Fitting a minibinder to a CBS-domain protein

How does a small protein cover an oily patch while accommodating the charges around it? That was the problem posed by this site on a CBS-domain-containing membrane protein from Gammaproteobacteria, where leucines, valines and aromatic rings lay among basic and acidic side chains. All structures here were computed, and every binding outcome was a prediction drawn from them, with nothing measured.

The target sequence was: MPETKTAKQIMSQRLVTFRPDMDILEAVRVLIDKRISGAPVLDQLGNLVGMLTERDCLKVALDASYYRESGGKVESFMTPAVINVSADTPAVEIAERFATSHLRRLPVLENGRLIGIVSRRDVLRQLESGWELDASRA

The starting binder, 63 residues long, was: QISEFIRLLLRLLLRILKENGGDFDDDDRDFYYEAFEKIANYFERQGKAEVFNEIMQEVEDEQ

Computed backbone of the complex, before any changes:
């Protein structure tokens, strides 16, 4: 049994992504339909330019002036400073990042390109497997 | 009049609350419950409490 896995080994490769000029209503519908907490935003060249999350979308609910507006583009709602991990990042380090923030999904980059997404559940599944093996040895 | 965007945000929020069963860290809990309160109050102020309740029931009935 591997003791520690990397982001590349545990990530999801089924990528849902958004574009900056995409209508925010369409993006929210995707989050609902796909049952995901967020997705990376890629420009037309495939560069990771942001992350749009459920939290990003719901922030407008806290601004009374916004209830008179009817949407906008993904780039106006997204978080442009994208926290990410590299393909070789160990799962325990990823777990620490999730534990010290409210992030639920992290984009995985290799050579500056998006290759996958890792979720809290992906990491927990790996830690639980290691726990079960260790407990059988105790 | 409640915009499509606000109705969609309510659906998103209700799905989040349903799927997490209220098991959030403290910052997430405060944020989502404040958002819920603000949206619910907005529906109430617009006289659309029945629409709010319909959306709640629709989300509750989903698999």
């Amino acid at each position: 049994m591997p003791e520690t896995k990397t982001a590349k080994q545990i990530m999801s490769q089924r990528l849902v992504t958004f574009r900056p000029d995409m209508d925010i209503l369409e993006a929210v519908r995707v989050l609902i339909d796909k049952r995901i907490s967020g997705a990376p935003v890629l420009d037309q060249l495939g560069n990771l330019v942001g992350m749009l999350t459920e939290r990003d979308c719901l922030k407008v609910a806290l601004d009374a002036s916004y209830y008179r507006e009817s949407g906008g583009k993904v780039e106006s709602f997204m978080t442009p400073a994208v926290i990410n991990v590299s393909a070789d990042t160990p799962a325990v380090e990823i777990a620490e990042r999730f534990a010290t923030s409210h992030l639920r999904r992290l984009p995985v980059l290799e050579n500056g390109r998006l290759i996958g997404i890792v979720s809290r559940r992906d990491v927990l599944r790996q830690l639980e497997s290691g726990w079960e093996l260790d407990a059988s040895r105790a | 009049q409640i915009s499509e965007f606000i109705r969609l945000l309510l659906r998103l929020l209700l799905r989040i609350l349903k799927e997490n069963g209220g098991d959030f860290d403290d910052d997430d809990r405060d944020f989502y419950y404040e958002a819920f309160e603000k949206i619910a109050n907005y529906f109430e102020r617009q006289g659309k409490a029945e629409v709010f309740n319909e959306i709640m029931q629709e989300v509750e009935d989903e698999q």

Each variant was compared with its parent, the best design up to that point. Mutations always refer to the binder.

We began with L13I/I16L/A35V. In the binder's first helix, Leu13 rested on target Leu58 and Ile16 on target Glu54; in its second, Ala35 grazed target Ala61 and Leu62. In this variant, the predicted hold on the target was far weaker. No reliable bound arrangement emerged, so contacts could not explain why such modest changes cost so much.

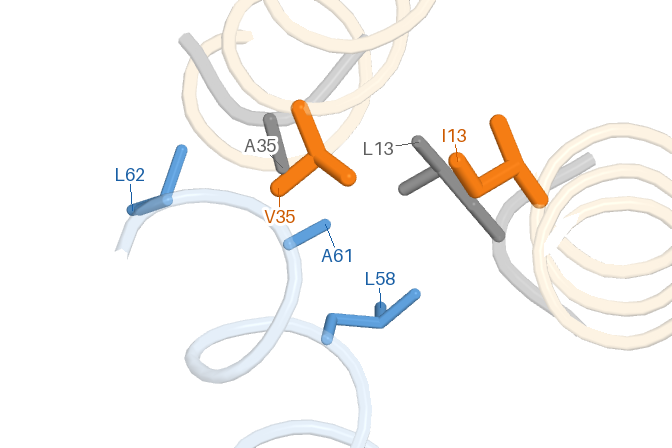
A35V and L13I are shown with old side chains in gray, new ones in orange, and target Leu58, Ala61 and Leu62 in blue. In every panel, a dashed line is a polar contact in that particular model; the text counts only contacts that most of the models share.

F5Y/L8R/N20Y changed the first helix. Phe5 nestled among target residues including Ile24, Val60 and Phe77, Leu8 lay against target Leu25, Val28, Arg29 and Ile32, and Asn20 skimmed target Arg104. With these mutations in place, the binder was expected to bind far worse. Its placement became uncertain, perhaps partly because arginine brought positive charge onto a greasy surface beside target Arg29.

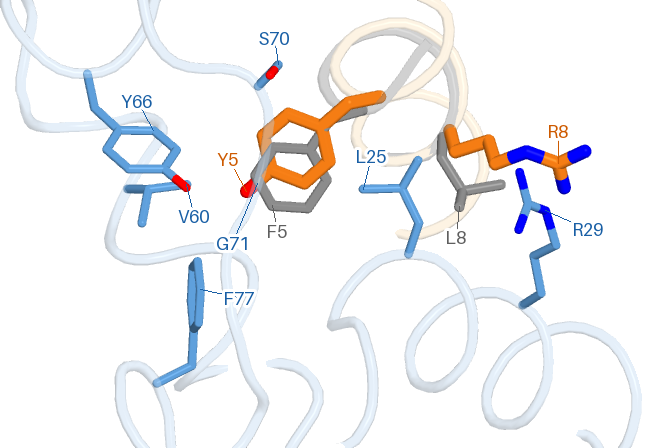
F5Y and L8R are laid onto the parent's pose, near target Leu25, Arg29, Val60 and Phe77.

L13V/K38R altered the leucine on target Leu58 and a second-helix lysine that only brushed target Ala61, Leu62 and Tyr67. All told, this variant was predicted to bind more strongly, and it became the parent. Val13 still met target Leu58, while Arg38 lay against target Leu62 and hydrogen-bonded to its backbone. Binder Asp25 also gained a hydrogen bond to target His102. The added bonds may have helped, though neither mutation was tested alone.

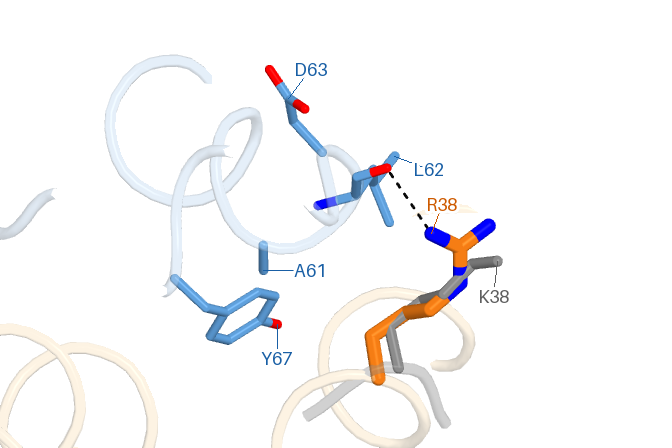
K38R appears beside target Ala61, Leu62, Asp63 and Tyr67.

Next came L10A/D28E/A35V. Leu10 had no lasting target contact, Asp28 in the second helix paired with target Arg55 and Arg104, and Ala35 scarcely reached the surface. In the model, these mutations left the binder better at binding, and all were carried forward. Ala10 remained out of contact, and Val35 settled on target Leu58 and Leu62, plausibly filling a gap. Glu28 kept the salt bridge to target Arg104, while binder Asp27 took up target Arg55. A35V had also been in the first variant, so either its companions caused that loss or its effect depended on context.

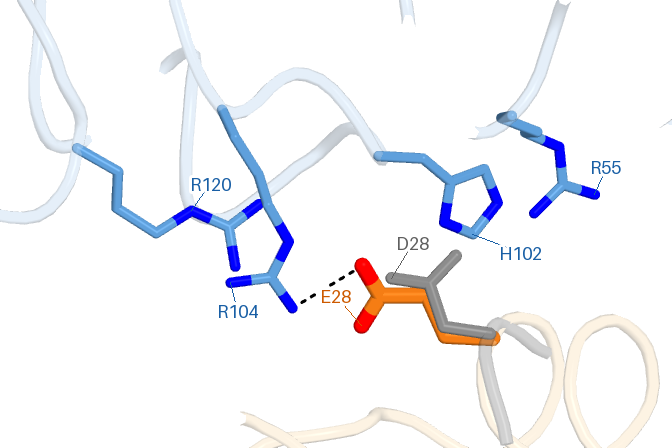
D28E is shown with target Arg55, His102, Arg104 and Arg120.

F31Q/E34L replaced a second-helix ring spanning target Arg55, Leu58, Lys59 and Leu62, and a glutamate touching that same Leu62. The computed hold was much weaker, with no dependable pose. Glutamine probably could not replace the ring's broad nonpolar face, although Leu34 may have contributed.

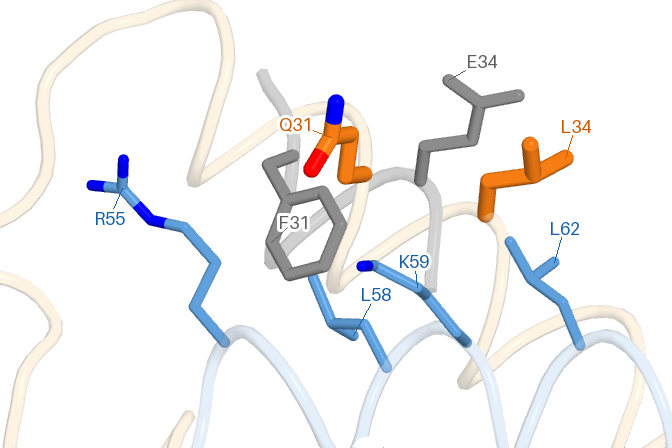
F31Q and E34L are drawn with target Arg55, Leu58, Lys59 and Leu62.

F5Y/E19Q/D25G changed the enclosed Phe5, the Glu19 that paired with target Arg35, and the loop Asp25 that bonded to target His102. With these in place, predicted binding was worse. Tyr5 kept much of the packing and hydrogen-bonded to the backbone of target Cys57. However, both polar links disappeared, as did binder Asp27's salt bridge, and these losses may have outweighed the new bond.

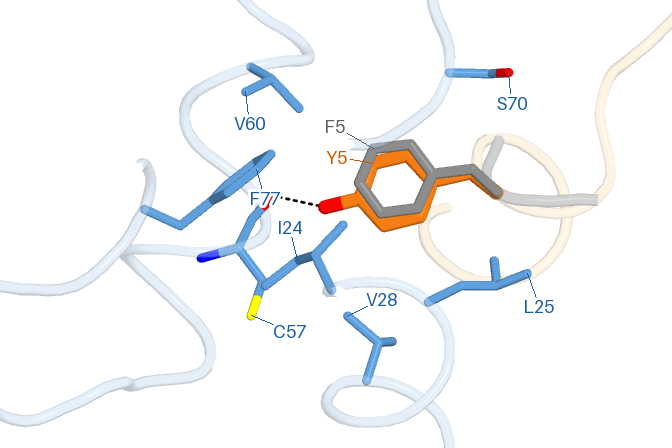
F5Y sits among target Ile24, Leu25, Val28, Cys57 and Phe77.

L8F/I16H/E19T ran along the first helix, where Leu8 touched target Leu25 and Arg29, Ile16 met target Glu54, and Glu19 paired with target Arg35. Overall, the variant was modelled as binding far more weakly. Phe8 traded target Leu25 for Ile32 and His16 hydrogen-bonded to target Glu54, but Thr19 lost touch. Binder Arg11, Val13 and Arg15 also lost contacts, suggesting that the helix sat less snugly.

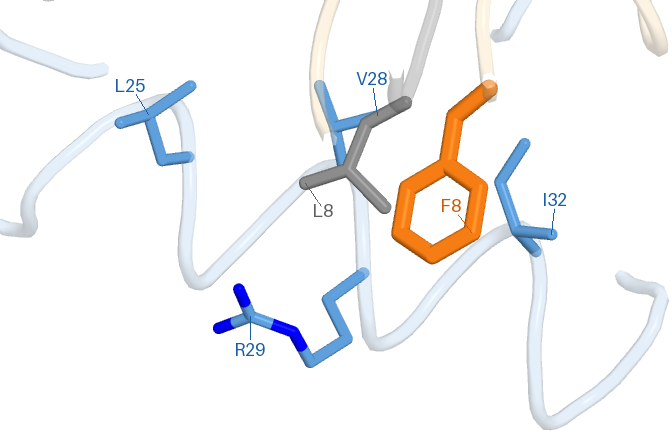
L8F is shown against target Leu25, Val28, Arg29 and Ile32.

R15Q/Y32F replaced an arginine that bonded to the backbone of target Ile32, close to the like charge of target Arg35, and a tyrosine resting on target Leu58. The model left the binder about as good as before, so the parent stayed. Gln15 kept the hydrogen bond and leaned on target Ile32, while Phe32 kept the ring contact. Apparently neither the charge nor the hydroxyl was essential.

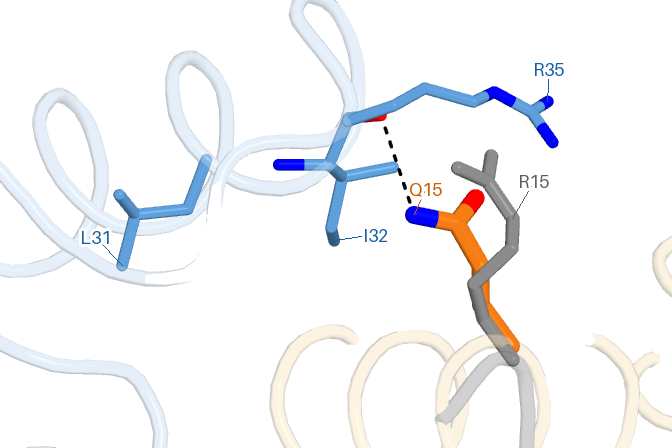
R15Q appears with target Leu31, Ile32 and Arg35.

D27E/R38A altered the second helix, where Asp27 engaged target Arg55 and His102, and Arg38 held target Leu62. The predicted hold was essentially unchanged, and the mutations were not kept. Glu27 retained only the salt bridge, and Ala38 hardly reached the target. That cast doubt on Arg38 as the source of the earlier gain.

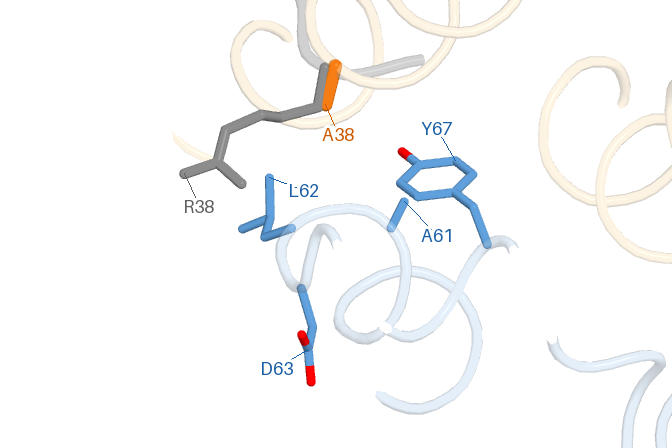
R38A is drawn near target Ala61, Leu62, Asp63 and Tyr67.

L9M/R11D/R15F changed the first-helix leucine lying on target Cys57 and Leu58, and two arginines contacting target Ile32. So altered, the binder was expected to bind much worse. Without a trustworthy pose, disturbed packing could not be separated from the effects of changing charge.

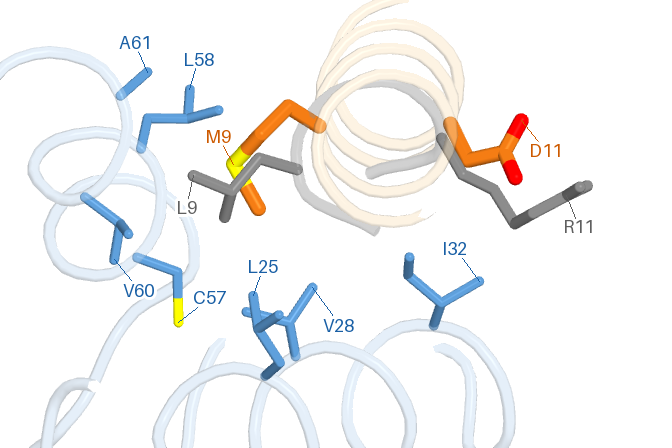
L9M and R11D are shown with target Val28, Ile32, Cys57 and Leu58.

F5S/Y42T exchanged two rings, Phe5 in its hydrophobic pocket and Tyr42 against target Tyr67. Altogether, the variant was predicted to bind far more weakly. Ser5 reached only target Leu25 and Tyr66, and Thr42 merely grazed target Tyr67. Binder Leu9 gained contacts, but these probably could not make up for the lost aromatic surface.

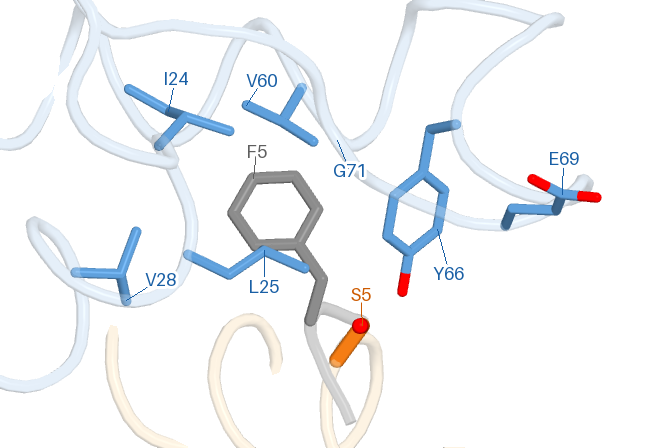
F5S lies near target Ile24, Leu25, Val60 and Tyr66.

L9I/Q63E changed the leucine on target Cys57 and Leu58, and the terminal glutamine whose backbone bonded to target Arg35. In the model, this left the binder worse at binding. The terminal bond survived, but Ile9 lost target Leu58 and binder Asp27 lost its salt bridge. Branching nearer the backbone may have suited this spot less well.

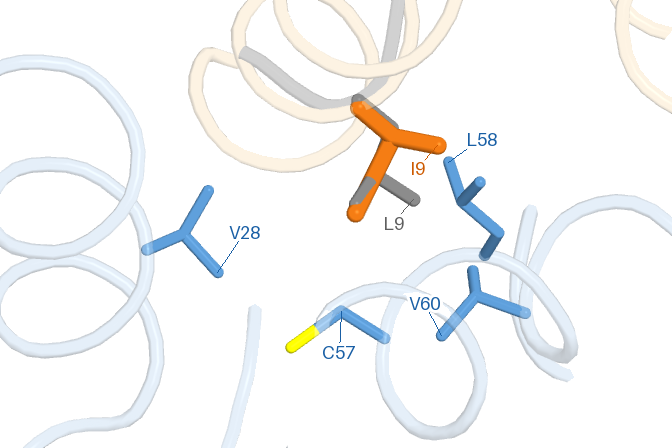
L9I is shown beside target Val28, Cys57, Leu58 and Val60.

L12Y/E62N replaced a first-helix leucine tucked among target Ile32, Glu54 and Leu58, and a tail glutamate skimming target Arg35. The modelled hold was far weaker, and no convincing complex formed. Since Glu62 had made so little contact, crowding by tyrosine seemed the likelier cause.

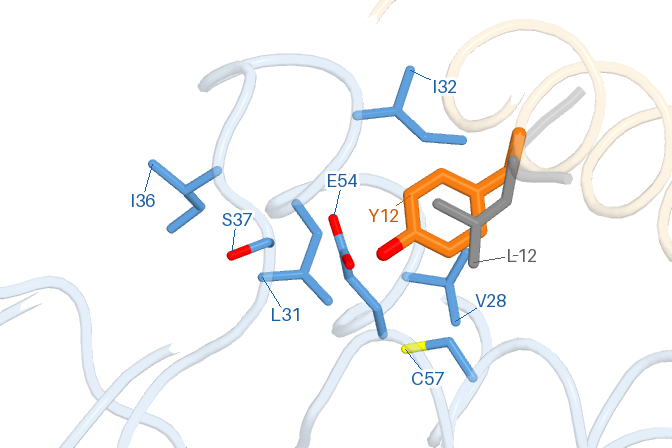
L12Y appears among target Val28, Ile32, Glu54 and Cys57.

L9F/E28L/E34W changed Leu9 on target Cys57 and Leu58, Glu28 opposite target Arg104, and Glu34 on target Leu62. With this trio in place, predicted binding was far worse. The binder could not be placed reliably; added bulk and removal of a salt-bridging acid were both plausible causes.

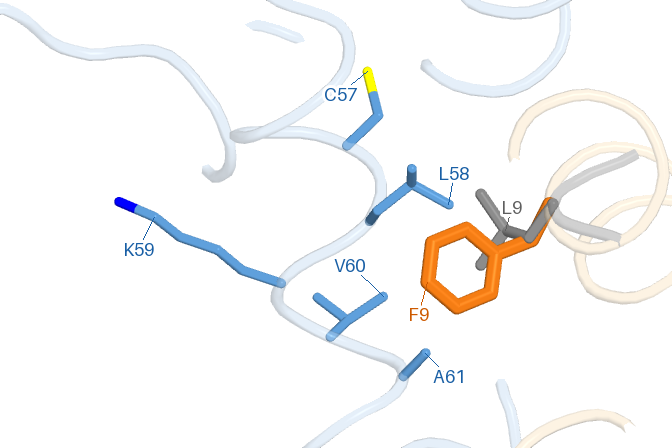
L9F is laid onto the parent's pose beside target Cys57, Leu58, Val60 and Ala61.

L12E/E28F/F31K put charges in place of Leu12 and Phe31, which both touched target Leu58, and a ring in place of the partner of target Arg104. All told, computed binding was much weaker, with no settled pose. Burying charges against a nonpolar surface would probably have been costly.

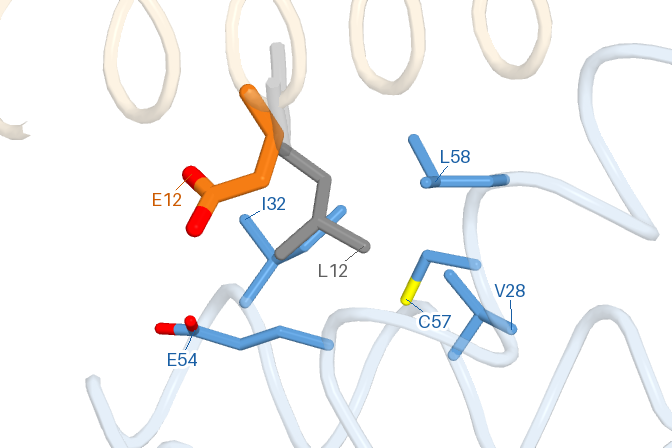
L12E is drawn with target Val28, Ile32, Glu54 and Leu58.

F5L/I6D altered the pocket phenylalanine and its neighbour, which rested on target Tyr67. The model suggested a worse binder. Leu5 touched target Leu25, Val28 and Tyr66 but no longer reached Ile24, Val60 or Phe77. Asp6 hydrogen-bonded to target Tyr66, apparently too little to repay the lost packing and polar links lost elsewhere.

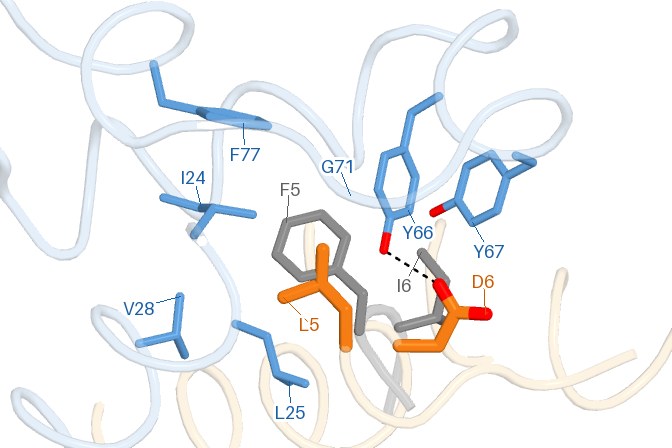
F5L and I6D are shown near target Leu25, Tyr66, Tyr67 and Phe77.

F31Y/R38N added a hydroxyl to the ring spanning target Arg55, Leu58, Lys59 and Leu62, and replaced the arginine on that Leu62. The predicted hold was far weaker, and the pose was unresolved. Because losing Arg38 had been tolerated before, suspicion fell on the hydroxyl, though asparagine could have done harm of its own.

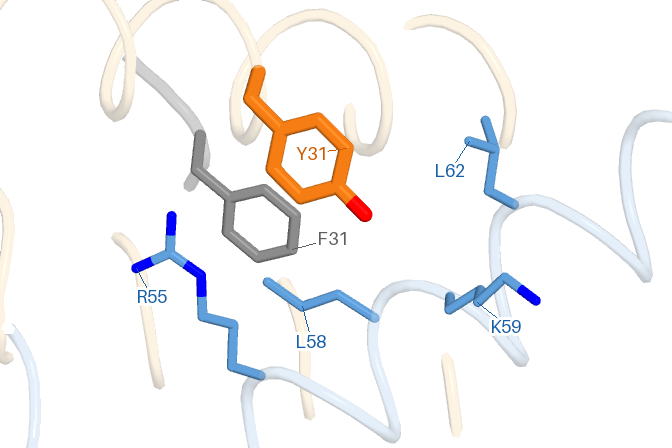
F31Y appears against target Arg55, Leu58, Lys59 and Leu62.

R15Q/E62L changed the arginine bonded to the backbone of target Ile32 and the glutamate brushing target Arg35. With both in place, the binder was expected to bind about the same, and the parent stayed. Gln15 again preserved the hydrogen bond, while Leu62 remained peripheral. Binder Gln63 lost its bond to target Arg35, suggesting that the tail mattered little.

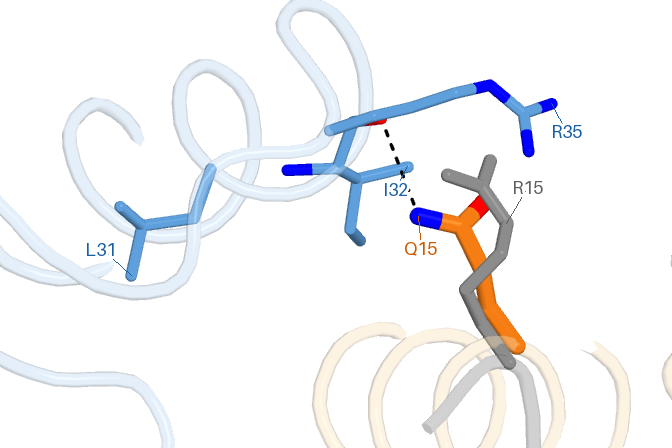
R15Q is shown alongside target Leu31, Ile32 and Arg35.

The best design overall therefore carried L10A/L13V/D28E/A35V/K38R. Its interface was confidently modelled, and it was predicted to bind better than the start.

Its sequence was: QISEFIRLLARLVLRILKENGGDFDDDERDFYYEVFERIANYFERQGKAEVFNEIMQEVEDEQ

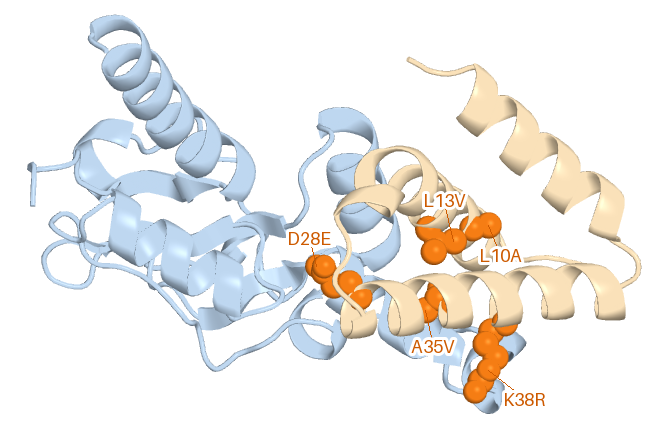
The whole final complex shows the target in pale blue, the binder in pale orange, and side chains that differ from the start as orange spheres.

So what did this target want? The predictions favored a closely fitted hydrophobic face on the binder: Phe5 in the pocket lined by target Ile24, Leu25, Val60 and Phe77, Leu8 beside it, and Leu9, Leu12 and Phe31 around target Leu58. Valines at binder positions 13 and 35 accompanied the gains. At the rim, the favored designs placed acids at binder positions 19, 27 and 28, facing target Arg35, Arg55 and Arg104, while binder positions 15, 38 and 62 allowed some change.

Because mutations came in groups, these individual preferences remained inferences. Still, the predictions consistently favored keeping charges and extra bulk off the central leucines, and keeping binder Phe5 and Phe31 as plain aromatic rings, neither shrunk nor given a hydroxyl.